# A helical minibinder for Braconidae ATP synthase factor B

The target, mitochondrial ATP synthase regulatory component factor B from Braconidae: MFELLRQGLSTSRRPLFYWLTAVFNSVSKKRIKEVGPDIACAEWLLRNGASVKWKNSTNYSNDYNSLVANVDMTKKIQGVDATDSGISHDGFPHFENCKFIEDMKLVNCVYIGDNALDHLDLLESSLKNLEISNCGNVTDKGLGSLKKLSNLKILKLSKLQAIQDLKMAQNNLTKSLPNCQIIIE

The starting design, a 63-residue minibinder: MSKELKELIELLEVYKIFIDYVVELEESDDDNKELYKFVLKQLKKDVEEVIKKAEEAIRRANQ

Computed backbone of the complex, before any changes:
């Protein structure tokens, strides 16, 4: 149903349909109550072009229509691949009470900035592997917010063109997260 | 039918899909009603502009 617009949002056609990104990233407390936090979060992610890996699964899924037609509230998200997606900080409250998310890729996400990274503390207890690449609205301030992710084991950063002092950001993160391997490419 | 007119009709079909989706949300999701109402206003303006362009394309084809 939304494939053409999702593709446009993924490829930075945002000026034509800017107002729809707010709709696609809106949070419905009613929906979270109906299907639980993991299913509501997956619906948000998939409608914006991301993919999820369910706990005890080996493959990422992007099938939005199957997800909404066959709700299974026992499913828990373990991984998020938001590569080329239209997710924004407005939707990040969906992560609240998602207790099993260990892996996240924020790659080529045109709407992701510092405010979205501030929300990742909702995943502090579970997030172990984080990749942020080619997200042009991420600055040194946004990277500073990652210091709160005390269970993070791997942080991969690349193509972050709005970072002014990458060495200082890396040094500060290493001090705050001494057990995290920080990979800069 | 002109290539321009075909493209405008396809765009209107896309707008209809999104208007229907946002109408459904406005009717069922109390948490974000003002957002949905605002977005419907913007989508309506966009559709009116596309219809105007389609009317102009029809007029040119009939000359």
């Amino acid at each position: 149903m939304f494939e053409l617009l999702r593709q446009g949002l993924s490829t930075s056609r945002r000026p034509l349909f800017y107002w729809l990104t707010a709709v696609f990233n809106s949070v419905s407390k009613k929906r979270i109550k109906e299907v639980g936090p993991d299913i509501a979060c997956a619906e948000w992610l998939l409608r914006n072009g991301a993919s999820v890996k369910w706990k005890n699964s080996t493959n990422y899924s992007n099938d939005y229509n199957s997800l909404v037609a066959n709700v299974d509230m026992t499913k828990k998200i373990q991984g998020v691949d938001a590569t080329d997606s239209g997710i924004s900080h407005d939707g990040f409250p969906h992560f609240e009470n998602c207790k099993f998310i260990e892996d996240m890729k924020l790659v080529n996400c045109v709407y992701i900035g510092d405010n979205a990274l501030d929300h990742l503390d909702l995943l502090e207890s579970s997030l172990k592997n984080l990749e942020i690449s080619n997200c042009g609205n991420v600055t040194d301030k946004g990277l500073g917010s990652l210091k709160k992710l005390s269970n993070l084991k791997i942080l991969k950063l690349s193509k972050l063109q709005a970072i002014q002092d990458l060495k200082m950001a890396q040094n500060n993160l290493t001090k705050s997260l001494p057990n995290c391997q920080i990979i800069i490419e | 039918m002109s290539k321009e007119l075909k493209e405008l009709i396809e765009l209107l079909e896309v707008y209809k899909i999104f208007i229907d989706y946002v109408v459904e949300l406005e009717e069922s999701d109390d948490d974000n009603k003002e957002l949905y109402k605002f977005v419907l206003k913007q989508l309506k303006k966009d559709v009116e502009e596309v219809i105007k362009k389609a009317e102009e394309a029809i007029r040119r084809a009939n000359q």

The site lay near the target's N-terminus, where a helical stretch displayed the hydrophobic residues L16, W19, L20, A22, V23 and F24. A loop of S26, V27 and S28 followed, leading into the basic pair K29 and K30. In the starting design, binder helix 1 lay against target L20, F24 and the start of the chain, and helix 2 covered target W19 and V23. The loop between the binder's helices hydrogen-bonded to target residues V27 through K30.

All structures and outcomes were computed rather than measured, with each effect judged by comparing predicted interfaces. Each trial made one binder mutation in the working design, meaning the best-ranked variant up to that point.

## The binder loop and helix 1

Trial 1 introduced D31Y, and the predicted effect was strongly negative. In the binder loop, D31 had accepted hydrogen bonds from the backbone of target K29 and K30 while resting against K29. The tyrosine variant could not be placed reliably on the target. A small carboxylate suits exposed backbone NH groups at the start of a helix, an arrangement that tyrosine probably could not reproduce.

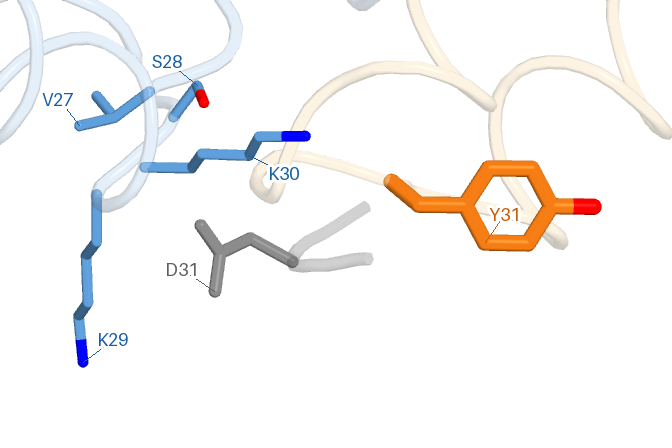
D31Y overlaid on the earlier pose near target V27, S28, K29 and K30, with the old side chain gray, the new one orange and target residues blue. Dashes in these pictures mark polar contacts in a single prediction; a bond that most other predictions lack is treated as absent in the text.

In trial 2, F18L was predicted to be neutral and was not kept. On helix 1, the phenylalanine had touched target L20 and F24, whereas leucine touched L5 and L20. The smaller hydrophobic side chain apparently exchanged one nonpolar partner for another at little cost.

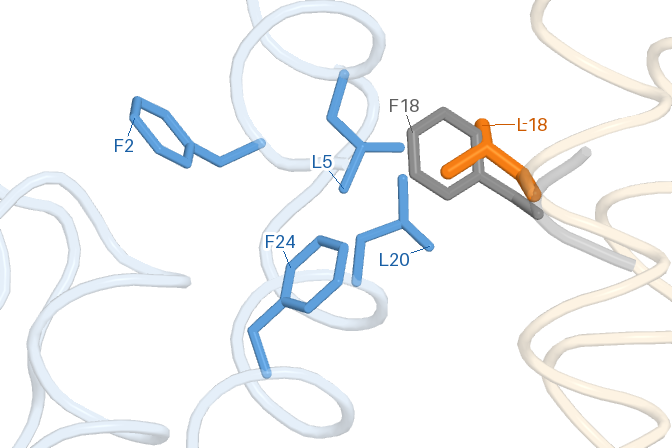
F18L among target F2, L5, L20 and F24.

V14L, in trial 3, ranked better and entered the working design. Valine at this helix 1 position had made no consistent contact, while leucine reached target L4. The longer reach may have extended the hydrophobic interface, and leucine's greater preference for helices may also have helped.

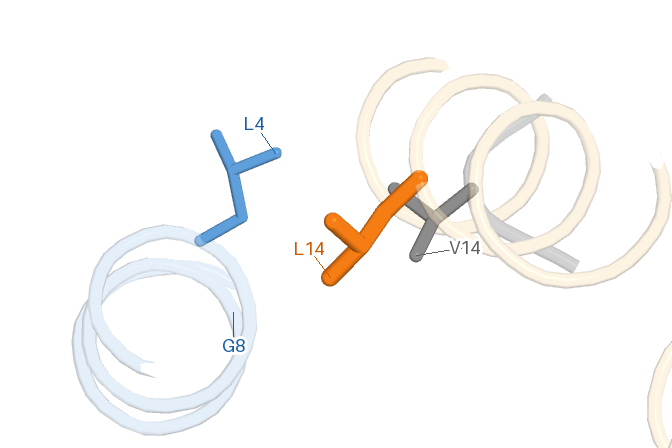
V14L near target L4 and G8.

Trial 4 tested L11W, which ranked about level with the working design and was set aside. L11, on helix 1, had lacked a steady partner. Tryptophan lay against target L16, and binder L14 gained contact with target L5, so additional contacts alone did not guarantee a better rank.

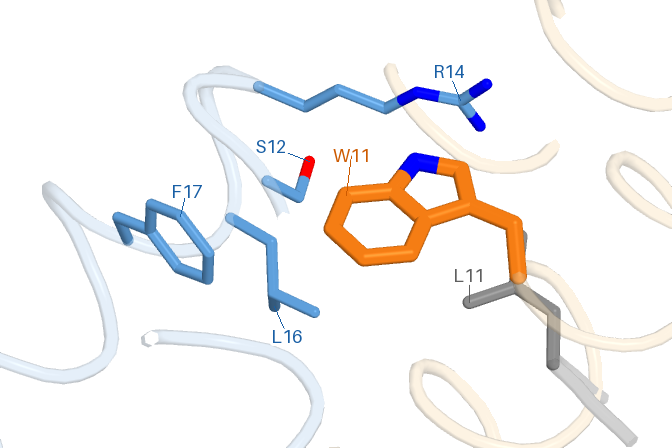
L11W beside target S12, R14, L16 and F17.

## Around the target's aromatic residues

The D46F mutation of trial 5 was predicted to be strongly deleterious. D46, on helix 2, had only grazed target W19, and with phenylalanine the arrangement of the complex became uncertain. So slight an original contact did not explain the size of the loss.

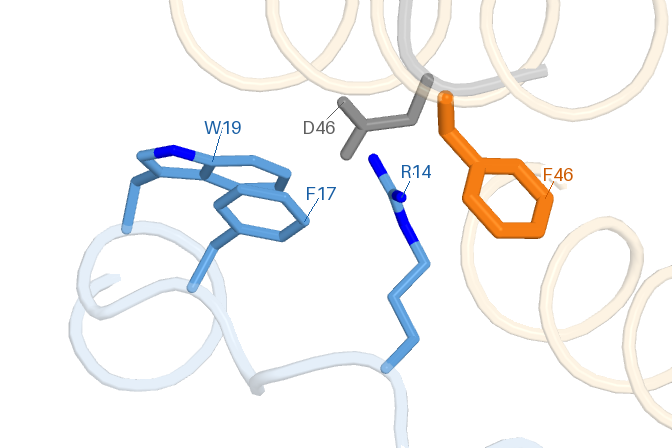
D46F overlaid on the earlier pose, with target R14, F17 and W19.

Y21W ranked far worse in trial 6. The tyrosine on helix 1 had rested against target M1 and F24, and no dependable docking emerged for its replacement. Although both residues are aromatic, the larger indole may not have fitted the space beside target F24.

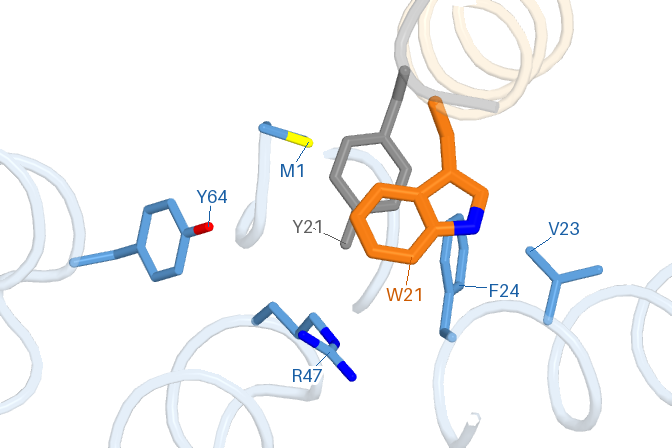
Y21W with target M1, V23, F24, R47 and Y64.

For Q42N, in trial 7, the predicted effect was positive, and the mutation was carried forward with V14L. Both amides lay against target W19 from helix 2. The new contacts appeared on helix 1, where binder L14 met target L5 and binder Y15 hydrogen-bonded to the backbone of target L16. Shortening the side chain by a methylene group may have let the whole binder settle more favorably.

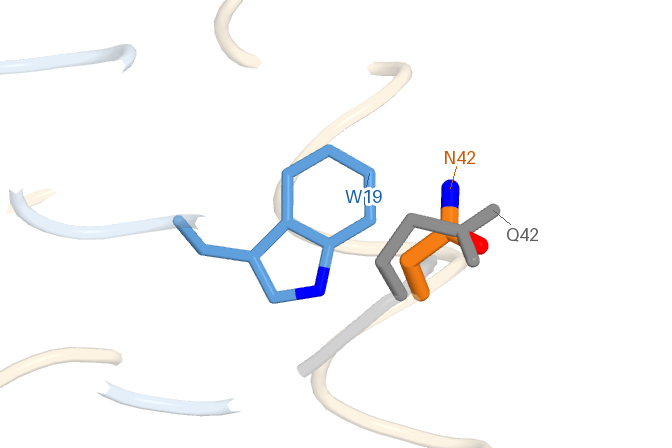
Q42N beside target W19, with the old binder overlaid on the new pose.

## The polar flanks and the hydrophobic center

Trial 8 made the mutation E10Y, which ranked far worse. E10, on helix 1, had formed a salt bridge with target R13, and the variant had no well-defined position on the target. Tyrosine can hydrogen-bond but lacks the negative charge, so loss of the ion pair was a plausible cause.

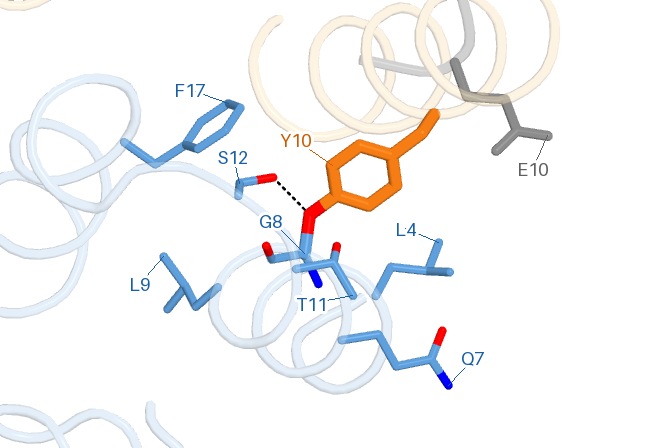
E10Y with target L4, Q7, G8, L9, T11, S12 and F17.

In trial 9, D31N was predicted to be strongly deleterious. The aspartate had touched target S28 and K29 and hydrogen-bonded to S28 and the backbone of K29 and K30. With asparagine, no trustworthy complex was obtained. Because asparagine is nearly the same size, this result and D31Y together suggested that the carboxylate itself mattered, probably for accepting hydrogen bonds next to the target's lysines.

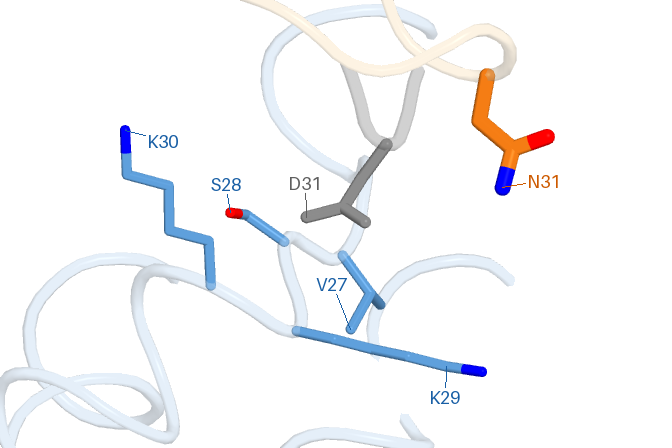
D31N overlaid on the earlier pose, near target V27, S28, K29 and K30.

F18W had a negative predicted effect in trial 10. In the working design, binder F18 now sat among target L16, W19, L20 and V23. Tryptophan kept L16 and L20 but traded the others for M1 and F24. Meanwhile, binder L14 shifted from target L5 to R13, and binder L35 gained target A22. The larger ring seemed to rearrange an interface that had accommodated phenylalanine or, earlier, leucine.

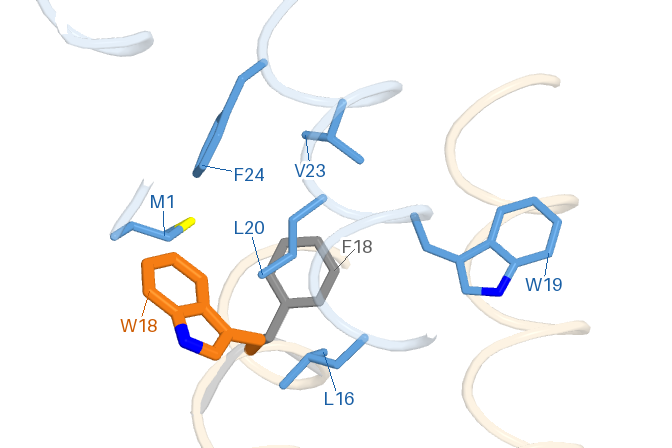
F18W among target M1, L16, W19, L20, V23 and F24.

## The helix ends near the binder loop

Trial 11 introduced V23K, which was predicted to be beneficial and joined the working design. Neither valine nor lysine at this helix 1 position made steady contact with the target, so the contacts offered no explanation. Lysine favors helices and tolerates solvent better than valine does, which may have supported the binder's own fold.

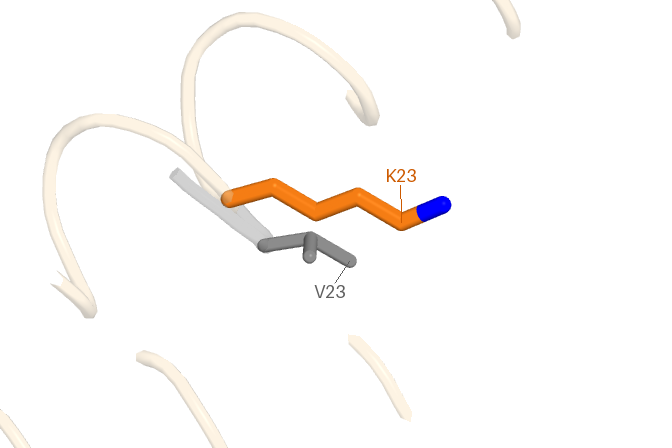
Binder mutation V23K, with no target residue close enough to be drawn.

S28T, in trial 12, left the ranking essentially unchanged and was not adopted. At the end of helix 1, binder S28 had hydrogen-bonded through its backbone to target K30, whereas threonine only brushed that residue. This design apparently tolerated the looser contact.

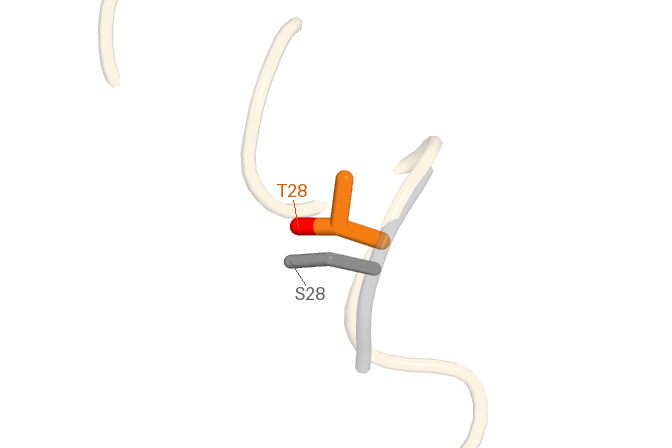
Binder mutation S28T, with no target residue close enough to be drawn.

With L35W, trial 13 ranked better, and the mutation was retained. Leucine, early in helix 2, had scarcely reached target A22 and S26. Tryptophan packed against target W19 and A22 and hydrogen-bonded to S26. An indole offers both a broad nonpolar face and an NH donor, which probably suited this junction of helix and loop. The gain came even though binder D31 lost its packing against target S28 and K29 and its hydrogen bond to the K29 backbone.

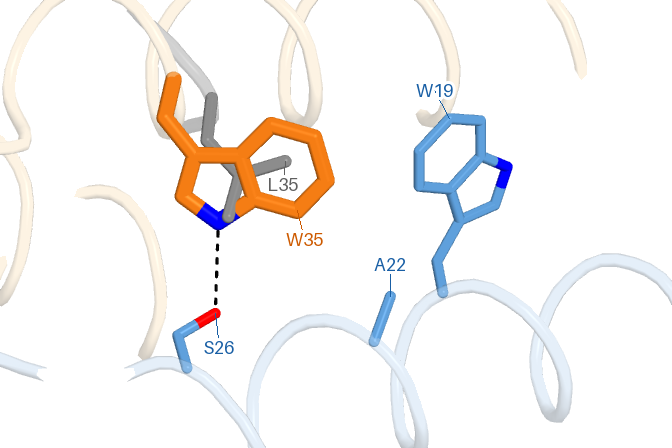
L35W beside target W19, A22 and S26.

## Along the target from W19 to K30

The predicted effect of N42Y, in trial 14, was negative. Tyrosine touched target W19 as asparagine had, but binder W35 lost its own contact with that ring, suggesting that the bulky side chains competed for it. Together with Q42N, this pointed to a preference for a compact residue at binder position 42.

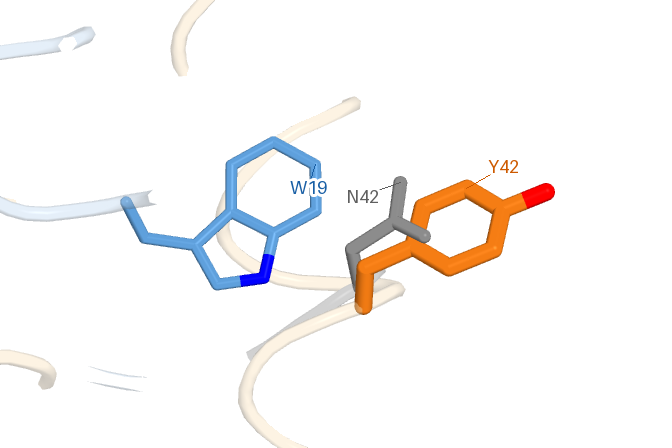
N42Y beside target W19.

Trial 15 tested F18R, which ranked far worse. The phenylalanine had been surrounded by target L16, W19, L20 and V23, and the arginine variant could not be docked with confidence. Burying a charge among these residues would be costly, consistent with the milder effects of hydrophobic leucine and tryptophan at this position.

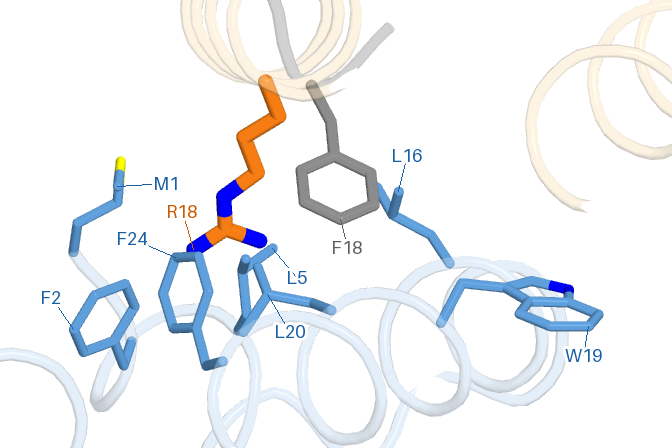
F18R overlaid on the earlier pose, with target residues including L16, W19, L20 and F24.

V22M was predicted to be deleterious in trial 16. On helix 1, valine had made only glancing contact with target V23, while methionine packed against it. The fuller contact did not account for the decline, although fitting a long, flexible side chain there may have carried a cost.

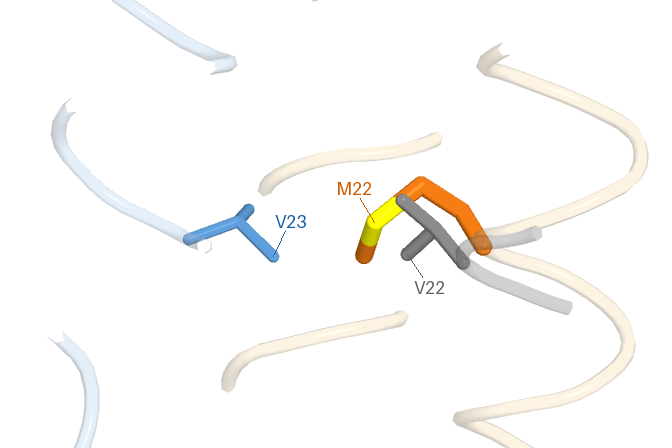
V22M beside target V23.

In trial 17, L25I had a strongly negative predicted effect. This helix 1 leucine had only skimmed target V23, yet the variant's placement became unreliable. That contact explained little, but isoleucine branches close to the backbone and may have disturbed the helix or its packing within the binder.

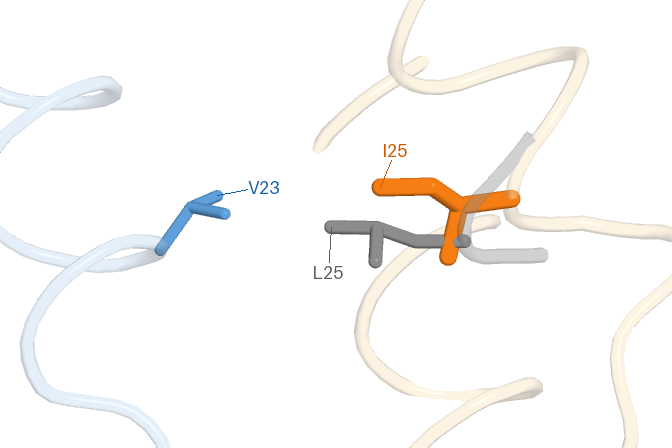
L25I overlaid on the earlier pose, beside target V23.

Trial 18 applied S28T to the updated working design, and it ranked far worse. Binder S28 had still made its backbone hydrogen bond to target K30, and with threonine no convincing complex was predicted. The only sequence difference from trial 12 was L35W. With binder D31 less engaged after that mutation, the region may have depended more on the geometry at binder position 28. A neutral result in one background therefore did not carry over to another.

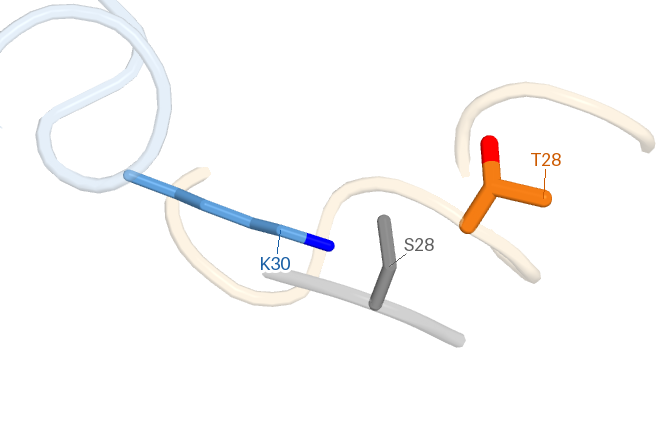
Binder mutation S28T near target K30.

## The resulting interface

The best design overall, V14L/V23K/L35W/Q42N, ranked far better than the start and had a confidently predicted interface.

Its sequence: MSKELKELIELLELYKIFIDYVKELEESDDDNKEWYKFVLKNLKKDVEEVIKKAEEAIRRANQ

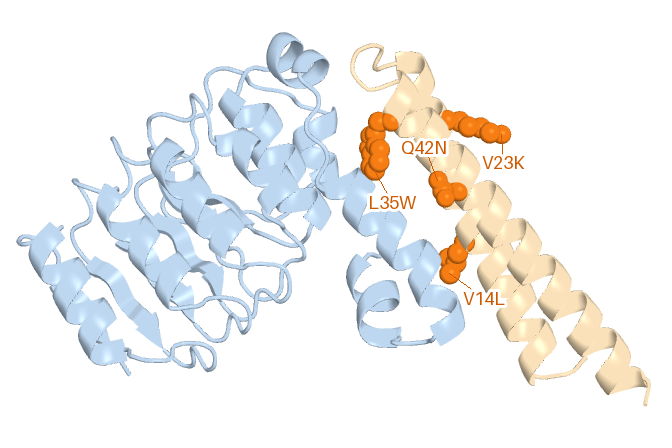
The whole final complex, with the target pale blue, the binder pale orange and the side chains that differ from the start as orange spheres.

The predictions favored a closely fitted hydrophobic center. Binder F18 sat among target L16, W19, L20 and V23, and binder Y21 covered target F24. From helix 2, W35, F38, V39, N42 and L43 gathered around target W19. Position 18 called for a hydrophobic residue no larger than phenylalanine, position 21 for tyrosine over tryptophan, position 35 for a large ring able to hydrogen-bond to target S26, and position 42 for a short amide. Leucine at binder position 14 and lysine at 23 were also preferred, though neither had a steady target contact in the final complex.

Polar interactions flanked this center. On one side, binder E10 paired with target R13, supported by binder L11 against target S12 and R13 and by binder Y15 at the backbone of target L16. On the other, binder S28, D29 and N32 hydrogen-bonded to target K30, S28 and V27, respectively. The predictions favored keeping the binder's carboxylates at 10 and 31, although D31 was tested only before its contacts receded, and keeping serine at 28 once W35 was present. They disfavored arginine or tryptophan at 18, isoleucine at 25, and the bulkier replacements tried at 21, 22, 42 and 46.